Minibinder variants against a HicB-like antitoxin

The target is a bacterial HicB-like antitoxin of toxin-antitoxin system domain-containing protein.

Target sequence: MKYVYPAVFQPEETGFFISFPDIEGCFTQSPSIQDGMDMAADALNLMLWHMEEKGLNIPAPSSLRELKCPPDSFATLIGADTLAYRKQHDTKSVRKNVSIPRWLDTLAAEHNVNFSNIMQNALMDALGVGKA

Starting binder sequence: MLKRLQKALIKALESKPPVVVIKDKKEGLEFLRGMKEKGYFFVYAKFDKNGIARFIYDPSEEVTEEQEKAVMKQFEDAVN

Structure prediction before any mutation:
Amino acid sequence: MKYVYPAVFQPEETGFFISFPDIEGCFTQSPSIQDGMDMAADALNLMLWHMEEKGLNIPAPSSLRELKCPPDSFATLIGADTLAYRKQHDTKSVRKNVSIPRWLDTLAAEHNVNFSNIMQNALMDALGVGKA
Amino acid sequence: MLKRLQKALIKALESKPPVVVIKDKKEGLEFLRGMKEKGYFFVYAKFDKNGIARFIYDPSEEVTEEQEKAVMKQFEDAVN
């Protein structure tokens, strides 16, 4: 799933403390703004993935224009893609039982077809997702 | 900086579930030790090949001493 939430970057002695006003408990820190963008996206993805797995209510994002930031801090929009994040971080395989016509099974056996690989590619195509 | 993250996470434990991502494996180990010293234990803690540490503290889940010990050793070994 794709999301966008504002993150607040608060300057510290060395770098930034980063939090999400709409998503309590989602934190990170970084030495720079550039690293902070990546770290914020990672923290947001991790939290949203966990919330999706637990079936928790995912709050609506606040408008960046209406956020009030602490002094010397700023807000920026952070994107997340929990499907892409899952593909990278949730790699445990599962078994599926399927049935195919015997003539097709015989032909596939003669050609040493990799059923798992074909099935994964076909599912990705059918669901409109790409490889990680 | 890590103490601010620890305070923020402890405060957020009243809301669910706190998540922290830390760029450096040494800082990740320091964070993990500091939270343990304060009596808080992760339900998910992992670092990747790039040294990024990711933590979830969810008080609704239980973690065994064996699971905690195994993860602490992994982090300690990765730093050393």
């Amino acid at each position: 799933m794709k999301y966008v939430y504002p993150a607040v970057f608060q300057p510290e002695e060395t770098g930034f403390f980063i939090s999400f006003p709409d998503i309590e408990g989602c934190f990170t820190q970084s030495p720079s703004i550039q690293d902070g963008m990546d770290m914020a996206a990672d923290a947001l993805n991790l939290m949203l993935w966990h919330m999706e797995e637990k079936g928790l209510n995912i709050p609506a994002p606040s408008s960046l224009r209406e956020l009030k930031c602490p002094p010397d801090s700023f807000a920026t929009l952070i994107g997340a893609d929990t499907l892409a994040y899952r593909k990278q971080h949730d790699t445990k395989s599962v078994r599926k039982n399927v049935s195919i016509p015997r003539w097709l099974d015989t032909l596939a056996a003669e050609h040493n077809v990799n059923f798992s690989n074909i099935m994964q590619n076909a599912l990705m195509d059918a669901l409109g997702v790409g490889k990680a | 900086m890590l103490k601010r993250l620890q305070k923020a996470l402890i405060k957020a434990l009243e809301s669910k579930p706190p998540v922290v991502v830390i760029k450096d494996k040494k800082e990740g180990l320091e964070f993990l030790r500091g939270m343990k010293e304060k009596g808080y234990f992760f339900v998910y803690a992992k670092f990747d090949k790039n040294g990024i540490a990711r933590f979830i503290y969810d008080p609704s889940e239980e973690v065994t001493e064996e699971q905690e010990k195994a993860v602490m050793k992994q982090f300690e070994d990765a730093v050393n």

All structures and effects here are computed predictions, with nothing measured at the bench.

1. The first candidate carries S15T and I56V. S15, in the binder's first helix, hydrogen-bonds to target E24, while I56, in its third strand, rests against target L46 and H50. The predicted effect is neutral, so the start remains the parent sequence. T15 keeps the hydrogen bond and V56 keeps both neighbours, probably because each swap preserves the original chemistry.

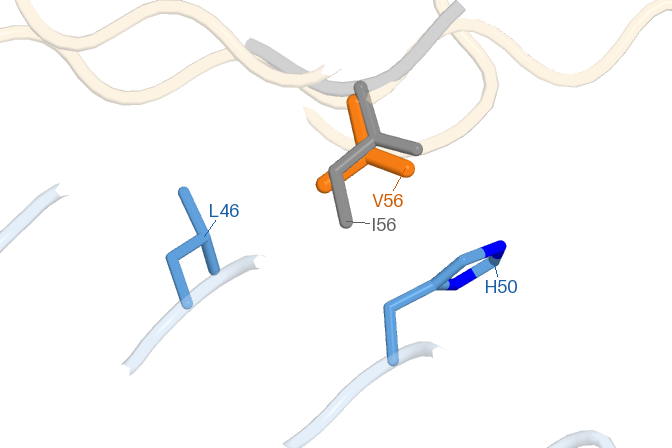
I56V beside target L46 and H50, with the old side chain gray, the new one orange and target residues blue. In every panel, a dashed line is a polar contact in that particular model; the text counts only contacts that most of the models share.

2. K23E reverses the charge of a binder loop residue that forms a salt bridge with target D35 and lies against M39. The modelled interaction holds steady, and the parent sequence stays. E23 still touches target M39 but puts a like charge near D35, suggesting that the bridge contributes little.

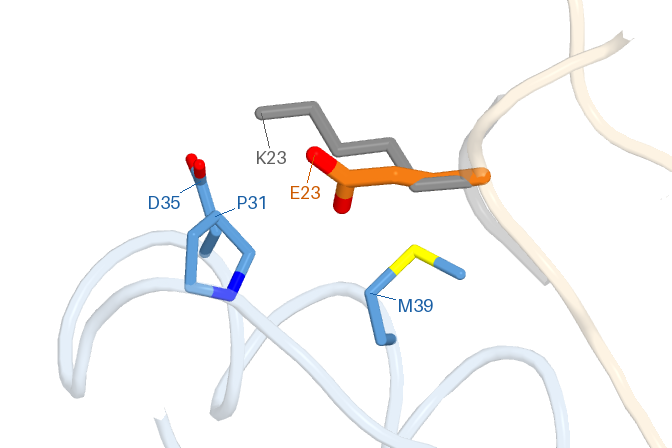
K23E with target P31, D35 and M39.

3. R4V replaces a first-helix arginine that hydrogen-bonds to target Q10, forms a salt bridge with E12 and leans on F17. Predicted stability is about the same, and the swap is not kept. Valine retains only the contact with target F17, so the polar links appear dispensable.

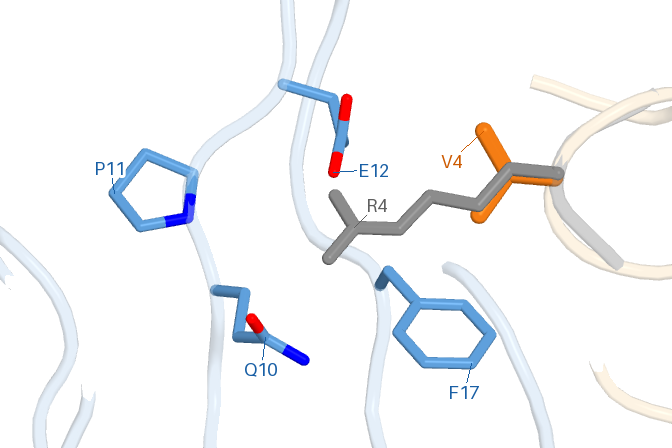
R4V near target Q10, E12 and F17.

4. S15N alters the binder's hydrogen-bonding partner for target E24, and S60D alters a loop serine that grazes target K54. Together they have a neutral predicted effect and are set aside. N15 preserves the bond to target E24, its amide plausibly standing in for the hydroxyl, while D60 finds no lasting partner.

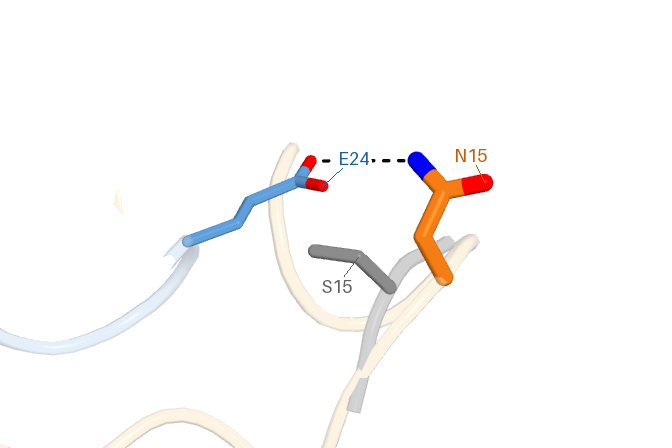
S15N next to target E24.

5. P18G removes a proline in the binder's first strand that sits against target G25. The modelled interaction gets much stronger, and this candidate becomes the parent sequence. G18 only brushes target G25 and M47, but contacts shift around it: binder L9 reaches target F27, binder V19 meets target C26, and binder K16 forms a salt bridge with target E24. Binder S15 and V20 lose their links to target E24 and F27, respectively. Proline restricts the backbone, so glycine may let this strand settle better alongside the target's strand.

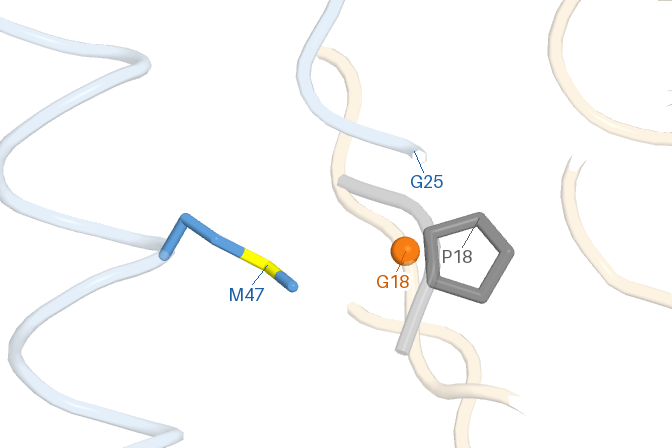
P18G with target G25 and M47.

6. V19N changes a first-strand valine whose backbone pairs with target G25 and F27 and which nestles against C26, L46 and M47. The swap is predicted to destabilize the complex and is dropped. N19 keeps those contacts and even adds a hydrogen bond to the backbone of target A43. Burying a polar amide among hydrophobic side chains likely costs more than that bond returns.

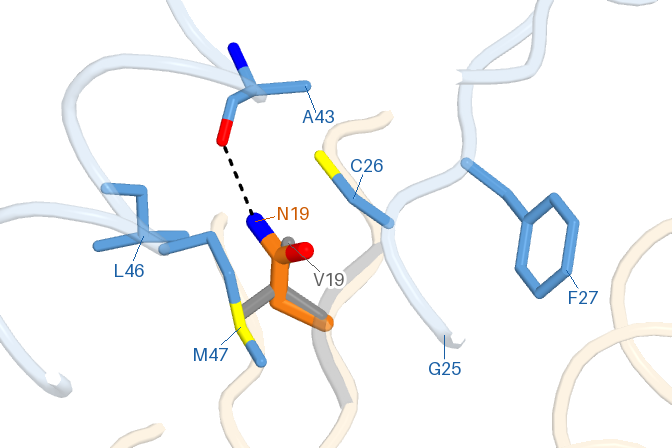
V19N among target G25, C26, F27, A43, L46 and M47.

7. R4K exchanges the binder arginine that now contacts target F17 and forms a salt bridge with E12. Little changes in the modelled interaction, so R4 stays. Lysine reproduces these contacts, as might be expected of another long, positive side chain.

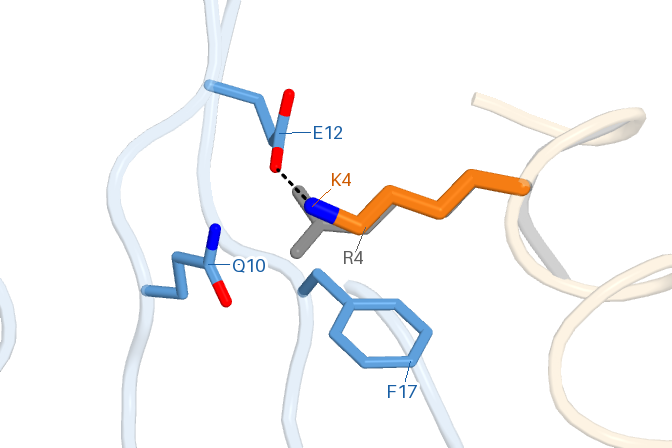
R4K facing target Q10, E12 and F17.

8. This candidate combines R4I and A8L in the first helix. Binder R4 engages target E12 and F17, and binder A8 lies against target F17 and F27. The pair is predicted neither to stabilize nor to destabilize the complex and is not adopted. I4 merely skims target E12, L8 meets both aromatic rings, and binder L5 loses target F27. The added bulk may just redistribute the packing.

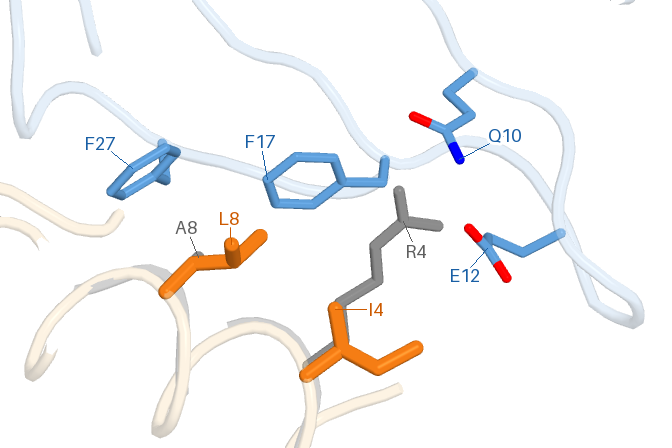
R4I and A8L with target Q10, E12, F17 and F27.

9. R4S puts a small polar residue in place of the binder arginine touching target E12 and F17. The predicted effect is negligible, leaving the parent sequence as it is. Serine hydrogen-bonds to target E12 and Q29, another indication that this position needs no positive charge.

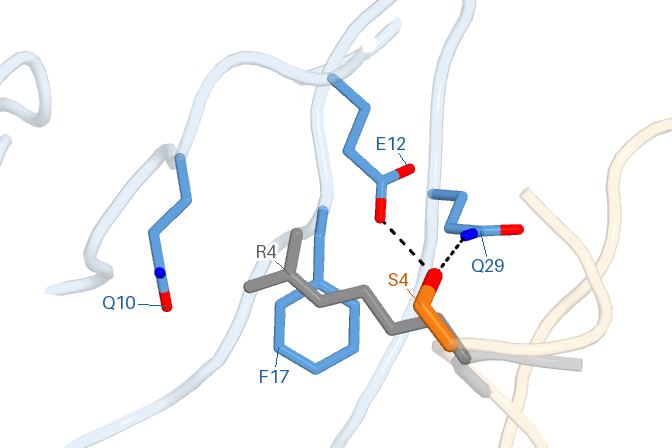
R4S alongside target Q10, E12, F17 and Q29.

10. M1I and I56S come together. The binder's terminal M1 touches target E12, T14, G15 and Q29, and its I56 covers target L46 and H50. The modelled interaction gets weaker, and neither swap is kept. I1 makes only glancing contact with target Q29, as does S56 with target L46. Lost packing is the likely cause, though either site could be responsible.

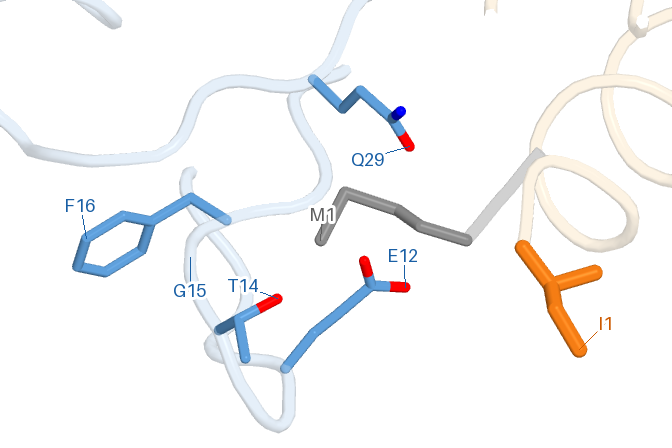
M1I near target E12, T14, G15, F16 and Q29.

11. A8E introduces a charge where the binder's helical alanine faces target F17 and F27. With no appreciable predicted effect, the parent sequence stands. Glutamate still meets both rings, perhaps through its methylene groups while the carboxylate stays exposed to water.

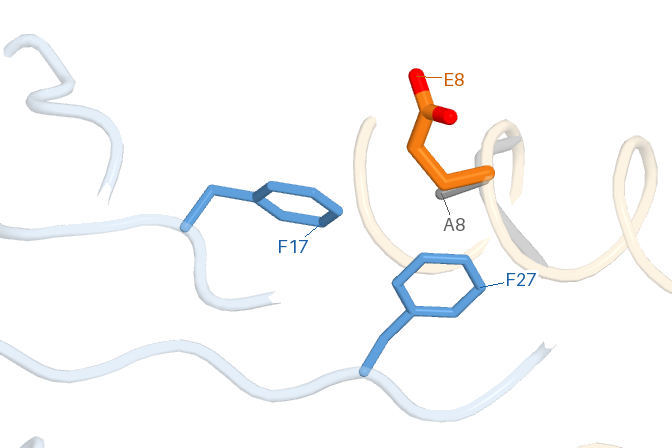
A8E against target F17 and F27.

12. S15N in the first helix is paired with F47I in the second strand. Neither binder residue has a persistent target contact in the parent sequence. The predicted effect is positive, and both swaps are carried forward. The new residues also lack lasting target partners, so contacts do not explain the gain. S15N was neutral in candidate 4, but with a different companion and parent sequence, so neither swap can be credited alone.

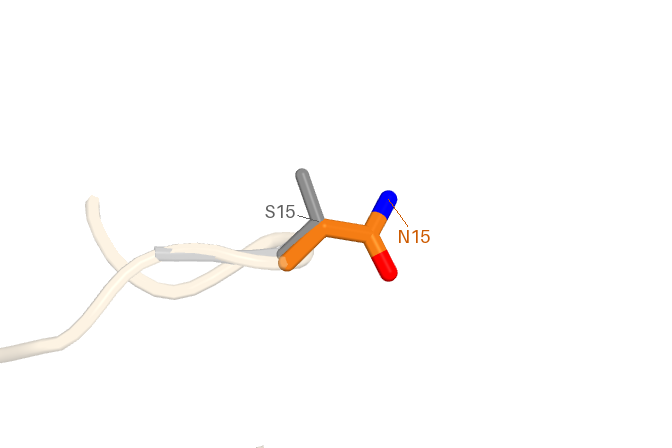
S15N on the binder, with no target residue near enough to draw.

13. R4K is combined with I22L. Here binder R4 reaches target Q10, E12 and F17, while I22, in the first strand, just brushes target M39. Modelled strength is essentially unchanged, and the pair is left behind. K4 holds target E12 and F17 but loses Q10, and L22 rests on target Q29. These small exchanges may offset one another.

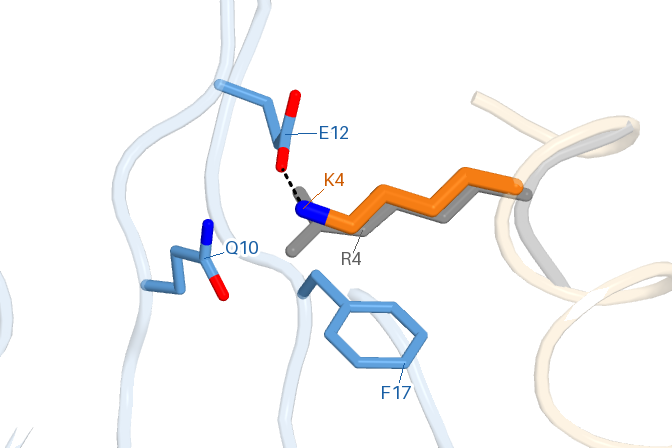
R4K shown with target Q10, E12 and F17.

14. E61D shortens a binder loop residue that lies along target K54 and forms a salt bridge with it. The complex is predicted to be about as stable, so E61 remains. Aspartate gives up the packing but keeps the bridge, which suggests that side-chain length matters little here.

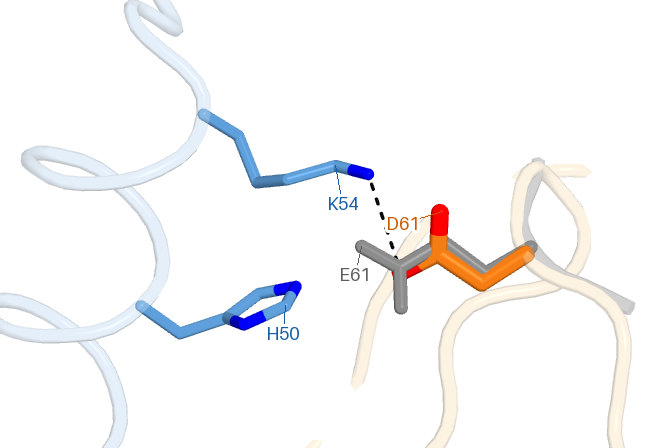
E61D beside target H50 and K54.

15. L5F and A12N both alter the first helix, where L5 spans target F17, F27, T28 and Q29, and A12 touches target F27. Their predicted effect is neutral, and the parent sequence is retained. F5 covers the same patch, whereas N12 turns to target E24 and G25, hydrogen-bonding to the latter's backbone. Nearby, binder P17 and V20 gain contacts as L9 and V19 lose some, possibly an even trade.

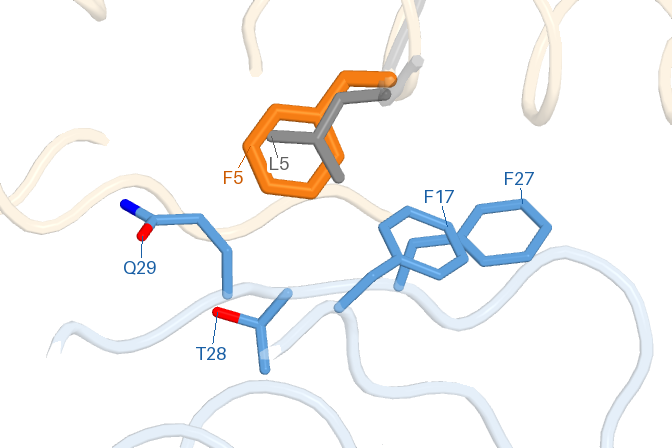
L5F over target F17, F27, T28 and Q29.

16. K16G and F42P change two binder loops. K16 forms a salt bridge with target E24, and F42 has no regular target partner. The pair is predicted to stabilize the complex and joins the parent sequence. Neither new residue holds a target contact, but binder N15 now hydrogen-bonds to target E24, and binder L9 leaves target F27. Altered loop geometry may improve the fit, although the two contributions cannot be separated.

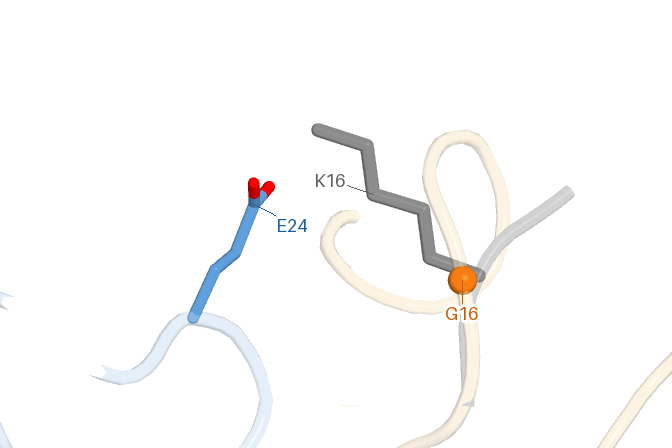
K16G near target E24.

Candidate 16 is the best overall, carrying S15N, K16G, P18G, F42P and F47I. Its modelled interaction is much stronger than that of the start, and its interface is predicted with confidence.

Final binder sequence: MLKRLQKALIKALENGPGVVVIKDKKEGLEFLRGMKEKGYFPVYAKIDKNGIARFIYDPSEEVTEEQEKAVMKQFEDAVN

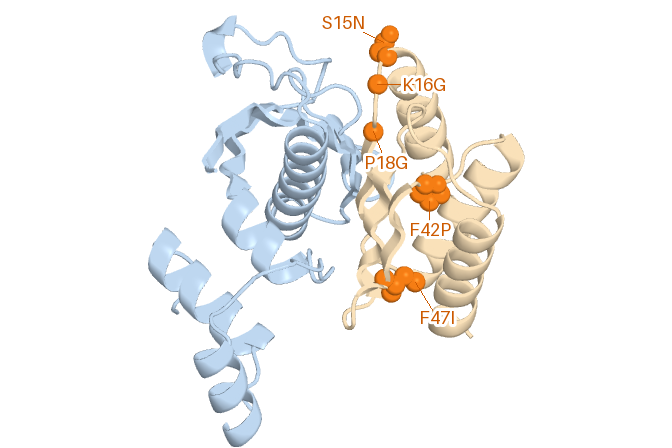
The final complex, with the target pale blue, the binder pale orange and side chains that differ from the start as orange spheres.

Against this target, the predictions favor a binder strand whose V19 and V21 make backbone hydrogen bonds with target G25, F27 and T28. Glycine suits the approach to that pairing far better than proline at binder position 18, and hydrophobic valine suits position 19 better than asparagine. Binder L5, A8 and A12 cover target F17 and F27, with room for larger side chains. Isoleucine or valine at binder position 56 covers target L46 and H50. The pairs S15N with F47I and K16G with F42P are also favored, despite making little direct contact.

Around this core, binder R54 pairs with target D42, and binder D58 and E61 with target K54, although R54 and D58 are untested. The salt bridges from binder positions 4 and 23 appear optional. The predictions argue against proline at binder position 18, a polar amide at 19, and giving up packing at 1 and 56 together.